Scientist: The target is mouse eosinophil cationic protein 2: LGQTPSQWFAIQHINNNANLQCNVEMQRINRFRRTCKGLNTFLHTSFANAVGVCGNPSGLCSDNISRNCHNSSSRVRITVCNITSRRRTPYTQCRYQPRRSLEYYTVACNPRTPQDSPMYPVVPVHLDGTF

The starting nanobody, numbered sequentially, is: QVQLVESGGGVVQPGRSLRLSCAASGFDFSDHGMGWYRQAPGKQRELVASIDEDGTYKNYADSVKGRFTISRDNSKNTMYLQMNSLKPEDTAVYYCAKRSGYWGNRDLYWGQGTQVTVSS

Backbone model:
Amino acid sequence: LGQTPSQWFAIQHINNNANLQCNVEMQRINRFRRTCKGLNTFLHTSFANAVGVCGNPSGLCSDNISRNCHNSSSRVRITVCNITSRRRTPYTQCRYQPRRSLEYYTVACNPRTPQDSPMYPVVPVHLDGTF
Amino acid sequence: QVQLVESGGGVVQPGRSLRLSCAASGFDFSDHGMGWYRQAPGKQRELVASIDEDGTYKNYADSVKGRFTISRDNSKNTMYLQMNSLKPEDTAVYYCAKRSGYWGNRDLYWGQGTQVTVSS
Repeated sequence: LGQTPSQWFAIQHINNNANLQCNVEMQRINRFRRTCKGLNTFLHTSFANAVGVCGNPSGLCSDNISRNCHNSSSRVRITVCNITSRRRTPYTQCRYQPRRSLEYYTVACNPRTPQDSPMYPVVPVHLDGTF
Repeated sequence: QVQLVESGGGVVQPGRSLRLSCAASGFDFSDHGMGWYRQAPGKQRELVASIDEDGTYKNYADSVKGRFTISRDNSKNTMYLQMNSLKPEDTAVYYCAKRSGYWGNRDLYWGQGTQVTVSS
């Protein structure tokens, strides 16, 4: 599609709505995918805060090879949306069970692409995990 | 049961191309990041390229950047590696890998591998 990796990261993982409803907020993701995503984590924080995490010390990513991962300095509220409908459900009808917790997160960060805002030279492109 | 079957390996001359495929079954392919690894004789297995579940985030080893392209087709449960401008140092067994853990536990599942040999 037309979005950059960092724009896609933001669509999937940045949502600071305290009353986040998985069945609603997953609709945009599933529309882009044209399938029901089975599991997705929303971070209740801002994109700017996630960009700030790219300035933290770099370390090994979960693949044990890539070294462009950065841990958040504090925990944030998260919502994990876990699918409860069948795999073959039409992508407009996916149903989810939320799980909420307070966790640190790890993002992989890369230099922006030309299609990204020039405001942020280095941007998150992948949510590597939470802990 | 997770199954990963690699294909497309062979013997080629330097400068030529190969396209590897990985057919996946036994899990929800579109929910998992995938990778290509390789192992040359006497060396440790190394990451060649990785791709996230939607194909938006891709990563490459420095030795293959600009020559190799990872891709996936989630409708066919298949991942690909287009290998252009092959060099003798690309000779290895190439393995398809599935990442199991999103939540901190990160077991990799491996296929059986496909041999790529680049020689004059």

Colleague: All structures and binding outcomes here are computed predictions, not measurements.

Scientist: What does Asp31 to Tyr, in the binder's CDR1, do?

Colleague: It makes a poorer predicted binder, so the start remains the incumbent. Asp31 forms a salt bridge with target Arg33 and a hydrogen bond to the Gly38 backbone. Tyrosine instead lies against target Cys36, Gly38 and Ile83, which probably cannot make up for those polar interactions.

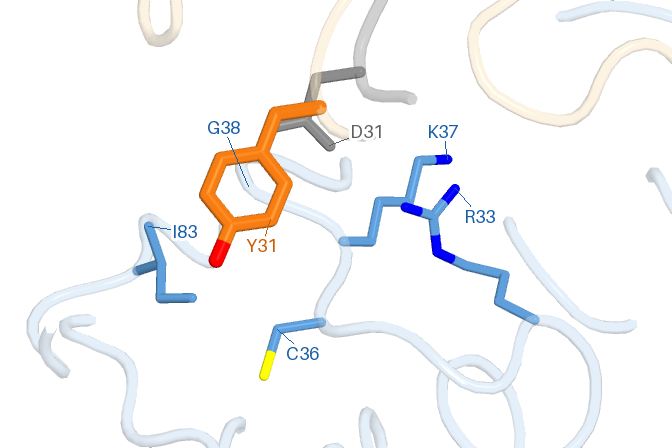
Asp31 to Tyr, with the old side chain gray, the new one orange, and target residues including Arg33, Gly38 and Ile83 blue. Only one of the repeated predictions is pictured each time, with dashes for its possible hydrogen bonds; the text counts only contacts that most of the models share.

Scientist: How about Asp28 to Trp in CDR1 with Arg106 to Tyr in CDR3?

Colleague: That candidate is far less likely to bind, by the model, and is dropped. In the incumbent, Asp28 pairs with target Arg87 and Arg106 touches target Ser62. The candidate cannot be placed reliably, so its contacts offer no explanation.

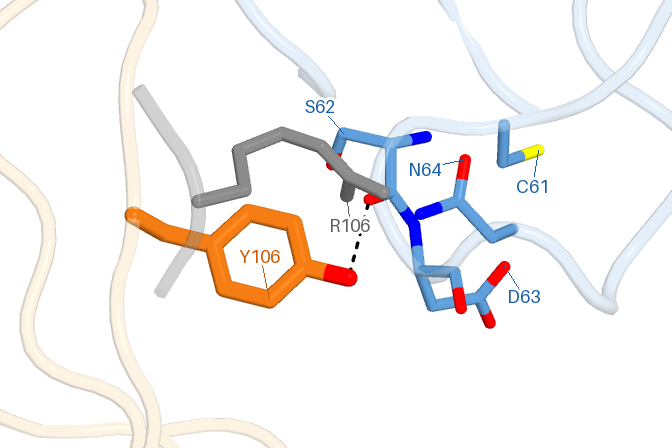
Arg106 to Tyr, with target Cys61, Ser62, Asp63 and Asn64.

Scientist: And Trp103 to Glu with Gly104 to Arg, both in CDR3?

Colleague: This is expected to be a stronger binder and becomes the incumbent. Tryptophan's contacts with the target's Leu39 and Arg99 disappear, and neither new side chain finds a lasting partner. Binder Asn59 gains a hydrogen bond to target Asp63, but the contacts do not clearly explain the improvement.

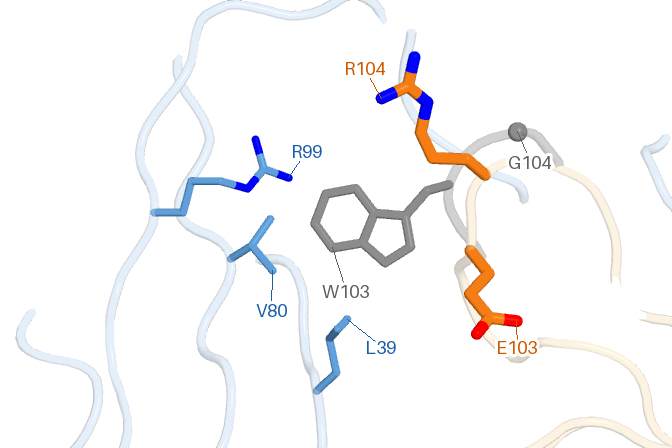
Trp103 to Glu and Gly104 to Arg, with target Leu39, Val80 and Arg99.

Scientist: What if we add Gly33 to Tyr in CDR1 and Thr56 to Ile in CDR2?

Colleague: Predicted binding is about the same, so the incumbent stays. Tyr33 reaches target His126, where glycine has no contact, and Ile56 adds target Pro5 to threonine's contact with Trp8. Binder Glu53 loses its salt bridge to target Lys37, perhaps offsetting the extra packing.

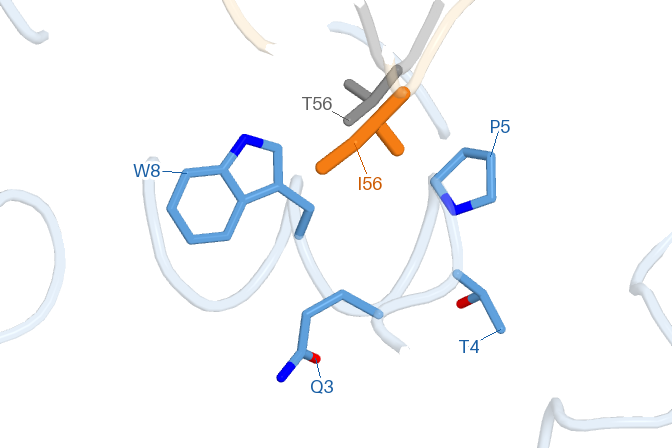
Thr56 to Ile, with target Gln3, Thr4, Pro5 and Trp8.

Scientist: What comes of Arg99 to Gly and Tyr102 to Ser in CDR3?

Colleague: A weaker binder is expected, and neither edit is kept. Glycine gives up arginine's hydrogen bond to the target's Ser62 backbone and its packing against Asp63. Position 102 only grazes the target either way. Binder Asp31 also loses its bridge to target Arg33. These losses may matter, though the edits' effects cannot be separated.

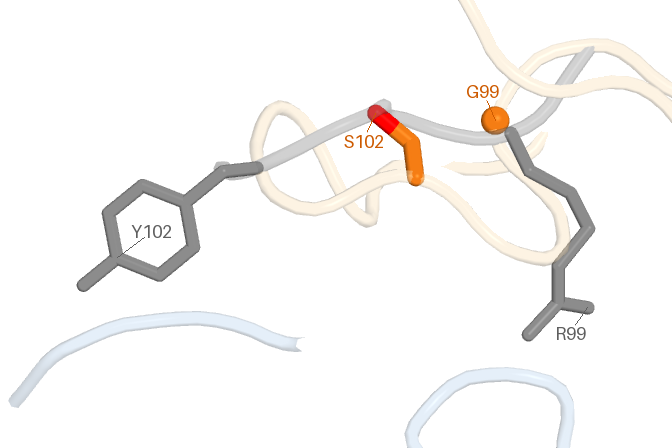
Arg99 to Gly and Tyr102 to Ser, with the old binder overlaid on the new pose and no target residue near enough to draw.

Scientist: How does Gly33 to Tyr fare alone?

Colleague: It is a poorer predicted binder than the incumbent and is set aside. The ring meets target His126 and hydrogen-bonds to it, but binder Asp28 and Asp31 lose their bridges to target Arg87 and Arg33. Accommodating the bulk may disturb CDR1's charge pairing.

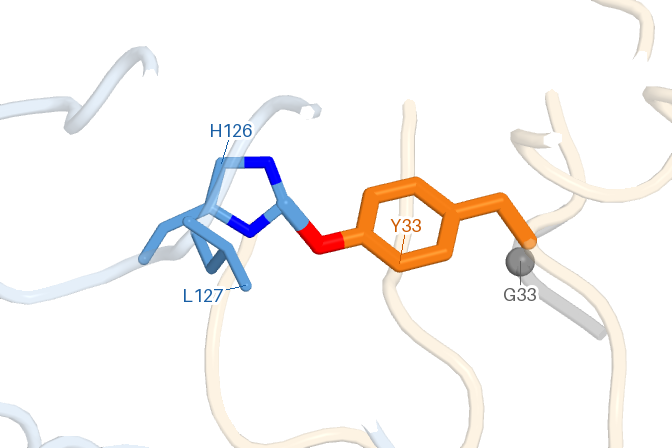
Gly33 to Tyr, with target His126 and Leu127.

Scientist: And Thr56 to Ile alone?

Colleague: By the model, it is about as likely to bind, leaving the incumbent in place. Isoleucine keeps target Trp8 and adds Gln3 and Pro5. The binder shifts, its Arg99 gaining a salt bridge to target Asp63 while its Asn59 loses a hydrogen bond there, in what looks like an even trade.

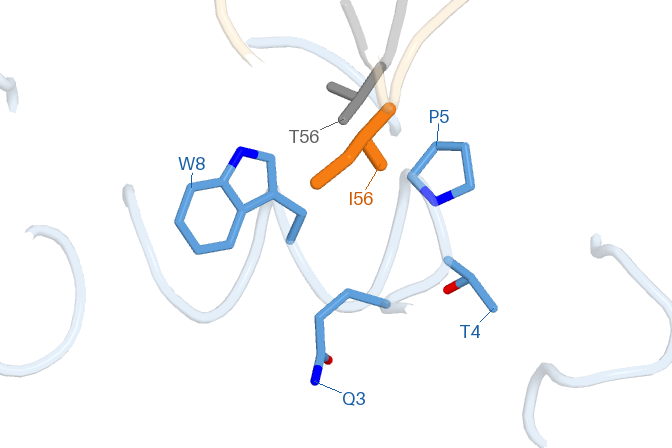
Thr56 to Ile, with target Gln3, Thr4, Pro5 and Trp8.

Scientist: Suppose Gly33 to Tyr and Thr56 to Ile come with Gly101 to Glu and Tyr102 to Pro in CDR3?

Colleague: The result is a slightly better predicted binder, and all four edits enter the incumbent. Tyr33 again meets target His126, while Ile56 covers target Leu1, Pro5 and Trp8, a nonpolar patch suited to isoleucine. Neither Glu101 nor Pro102 holds a contact. Proline might restrain the loop, but no single edit can take the credit.

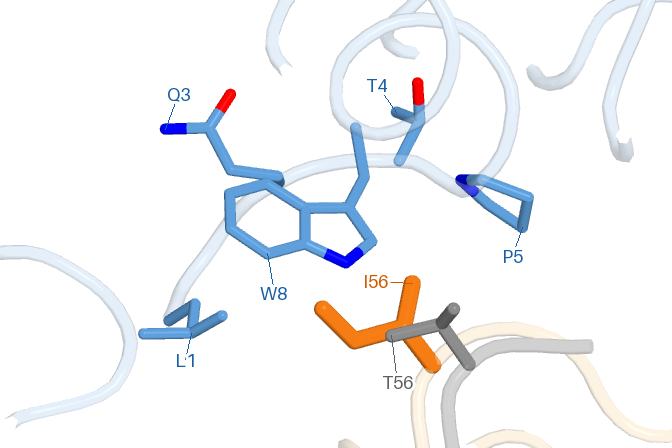
Thr56 to Ile, with target residues including Leu1, Pro5 and Trp8.

Scientist: What about reversing a CDR3 charge, with Glu103 to Arg?

Colleague: It is expected to bind about equally well, so Glu103 stays. Glutamate rests against target Leu39, whereas arginine touches target Thr130 and approaches the target's Arg99. Repulsion there may cancel gains such as the restored bridge from binder Glu53 to target Lys37.

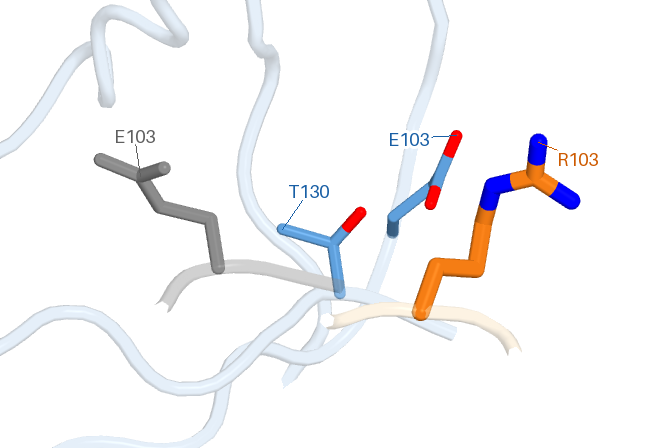
Binder Glu103 to Arg, with the old binder overlaid on the new pose, beside target Glu103 and Thr130.

Scientist: And Asn59 to Asp in CDR2 with Arg99 to Gly?

Colleague: Predicted binding hardly changes, and the incumbent holds. Aspartate loses asparagine's hydrogen bond to target Ser66. Arg99 only brushes target Ser62 and Asp63 in this incumbent, so removing it may cost little. The binder also shifts, bringing its Arg104 onto target Gly129 and its Asn105 onto target Asp63.

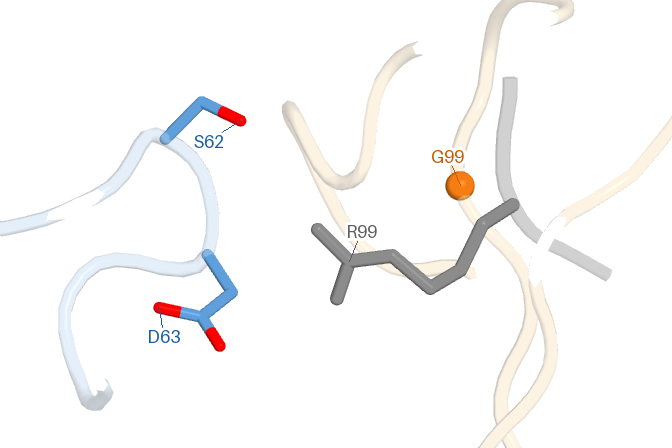
Arg99 to Gly, with target Ser62 and Asp63.

Scientist: What happens with Asp28 to Tyr in CDR1, plus Asp54 to Tyr, Ile56 to Asn and Asn59 to His in CDR2?

Colleague: This candidate is expected to be a far weaker binder and is discarded. The tyrosines still touch target Arg87 and Arg33, respectively, but cannot form the aspartates' salt bridges. Asn56 leaves target Leu1 and Pro5, and His59 loses the bond to target Ser66. New hydrogen bonds to the target backbone at Phe32 and Thr4 apparently do not compensate. Lost charge pairing is a plausible cause, though no edit is isolated.

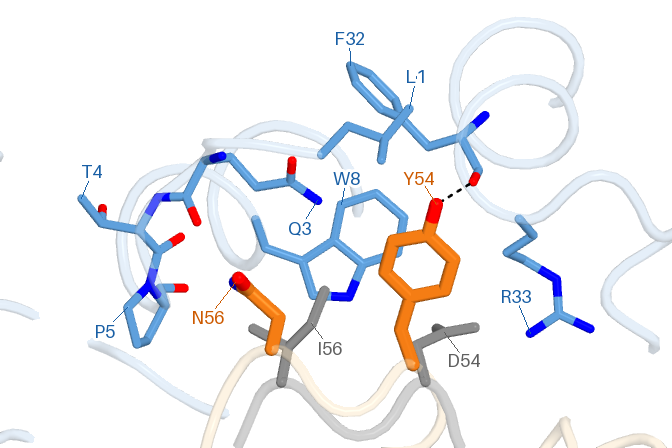
Asp54 to Tyr and Ile56 to Asn, with target residues including Thr4, Trp8, Phe32 and Arg33.

Scientist: How do Arg104 to Tyr and Asn105 to Ser, in CDR3, compare?

Colleague: The candidate is about as likely to bind, by the model, and is not adopted. Unlike the arginine, Tyr104 nestles against target Leu39 and Leu127 through Gly129, and hydrogen-bonds to Thr41. Ser105 has no stable partner, and binder Tyr33 leaves target His126. The added aromatic packing brings no evident net gain.

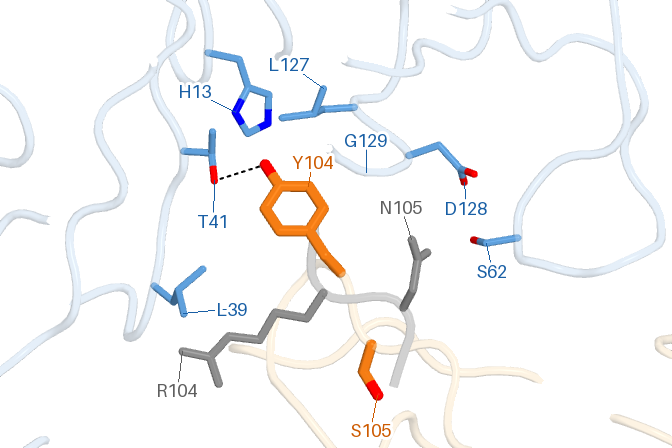
Arg104 to Tyr and Asn105 to Ser, with target residues including Leu39, Thr41 and Asp128.

Scientist: And Asn105 to Ser by itself?

Colleague: That gives a better predicted binder, which becomes the incumbent. Asparagine skims target Ser62, Asp128 and Gly129, while serine makes no persistent contact. Binder Arg99 now hydrogen-bonds to the backbone of target Asp128, and binder Glu103 pairs backbone to backbone with target Thr130. The smaller side chain may let its neighbours settle closer.

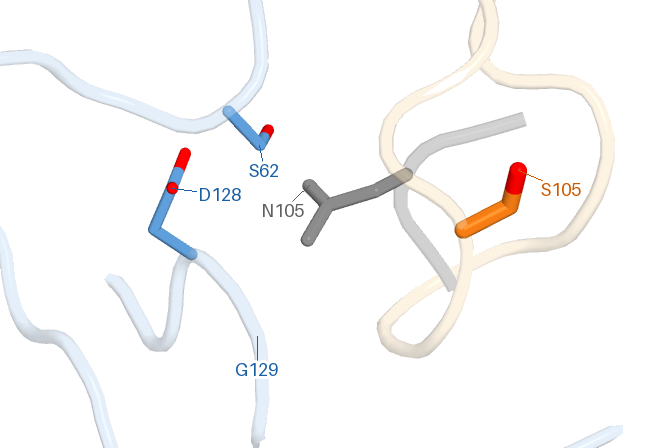
Asn105 to Ser, with target Ser62, Asp128 and Gly129.

Scientist: What does Arg99 to His do in that CDR3?

Colleague: Binding becomes less likely, by the model, so arginine stays. Here Arg99 hydrogen-bonds to target Ser62 and forms a salt bridge with Asp128. Histidine, shorter and mostly neutral, keeps neither, and framework Tyr37 loses target Asp63 and Ile65. The arginine seems to matter when the loop positions it to bond.

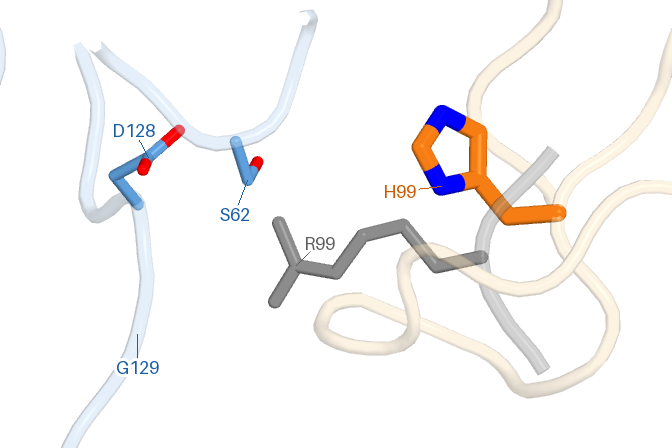
Arg99 to His, with target Ser62, Asp128 and Gly129.

Scientist: Which design comes out best overall?

Colleague: The incumbent carrying Tyr33, Ile56, Glu101, Pro102, Glu103, Arg104 and Ser105. It is a far better predicted binder than the start, with a confidently modelled interface: QVQLVESGGGVVQPGRSLRLSCAASGFDFSDHYMGWYRQAPGKQRELVASIDEDGIYKNYADSVKGRFTISRDNSKNTMYLQMNSLKPEDTAVYYCAKRSEPERSRDLYWGQGTQVTVSS

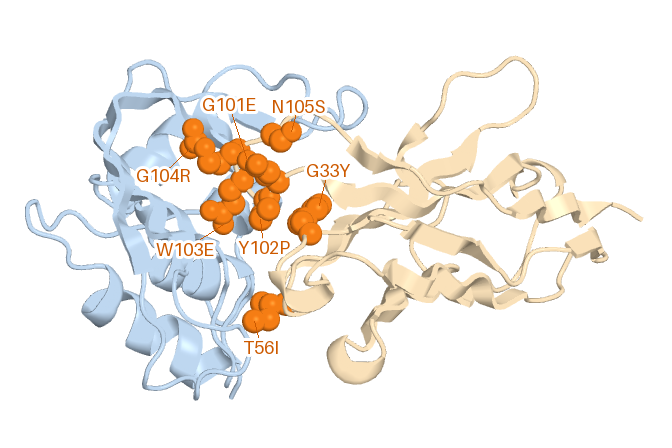
The final complex, with the target pale blue, the binder pale orange and side chains that differ from the start as orange spheres.

Scientist: So what does this target want from a binder?

Colleague: The predictions favor aspartates at binder positions 28, 31 and 54, facing target Arg87 and Arg33. Isoleucine or threonine at 56 suits target Trp8, while Tyr57 covers target Val125 and His126. Tyr33 also meets His126, but is unfavorable as a lone edit. Framework Tyr37, Arg45 and Trp110 gather around target Ile65.

In CDR3, they favor a small serine at 105 and an arginine at 99 that reaches target Ser62 and Asp128. In that setting, binder Glu103 pairs with target Lys37 and binder Arg104 with target Glu103, although both positions tolerate another side chain in earlier candidates.

They argue against shortening a well-engaged Arg99 and, above all, against trading the binder's paired aspartates for aromatic rings.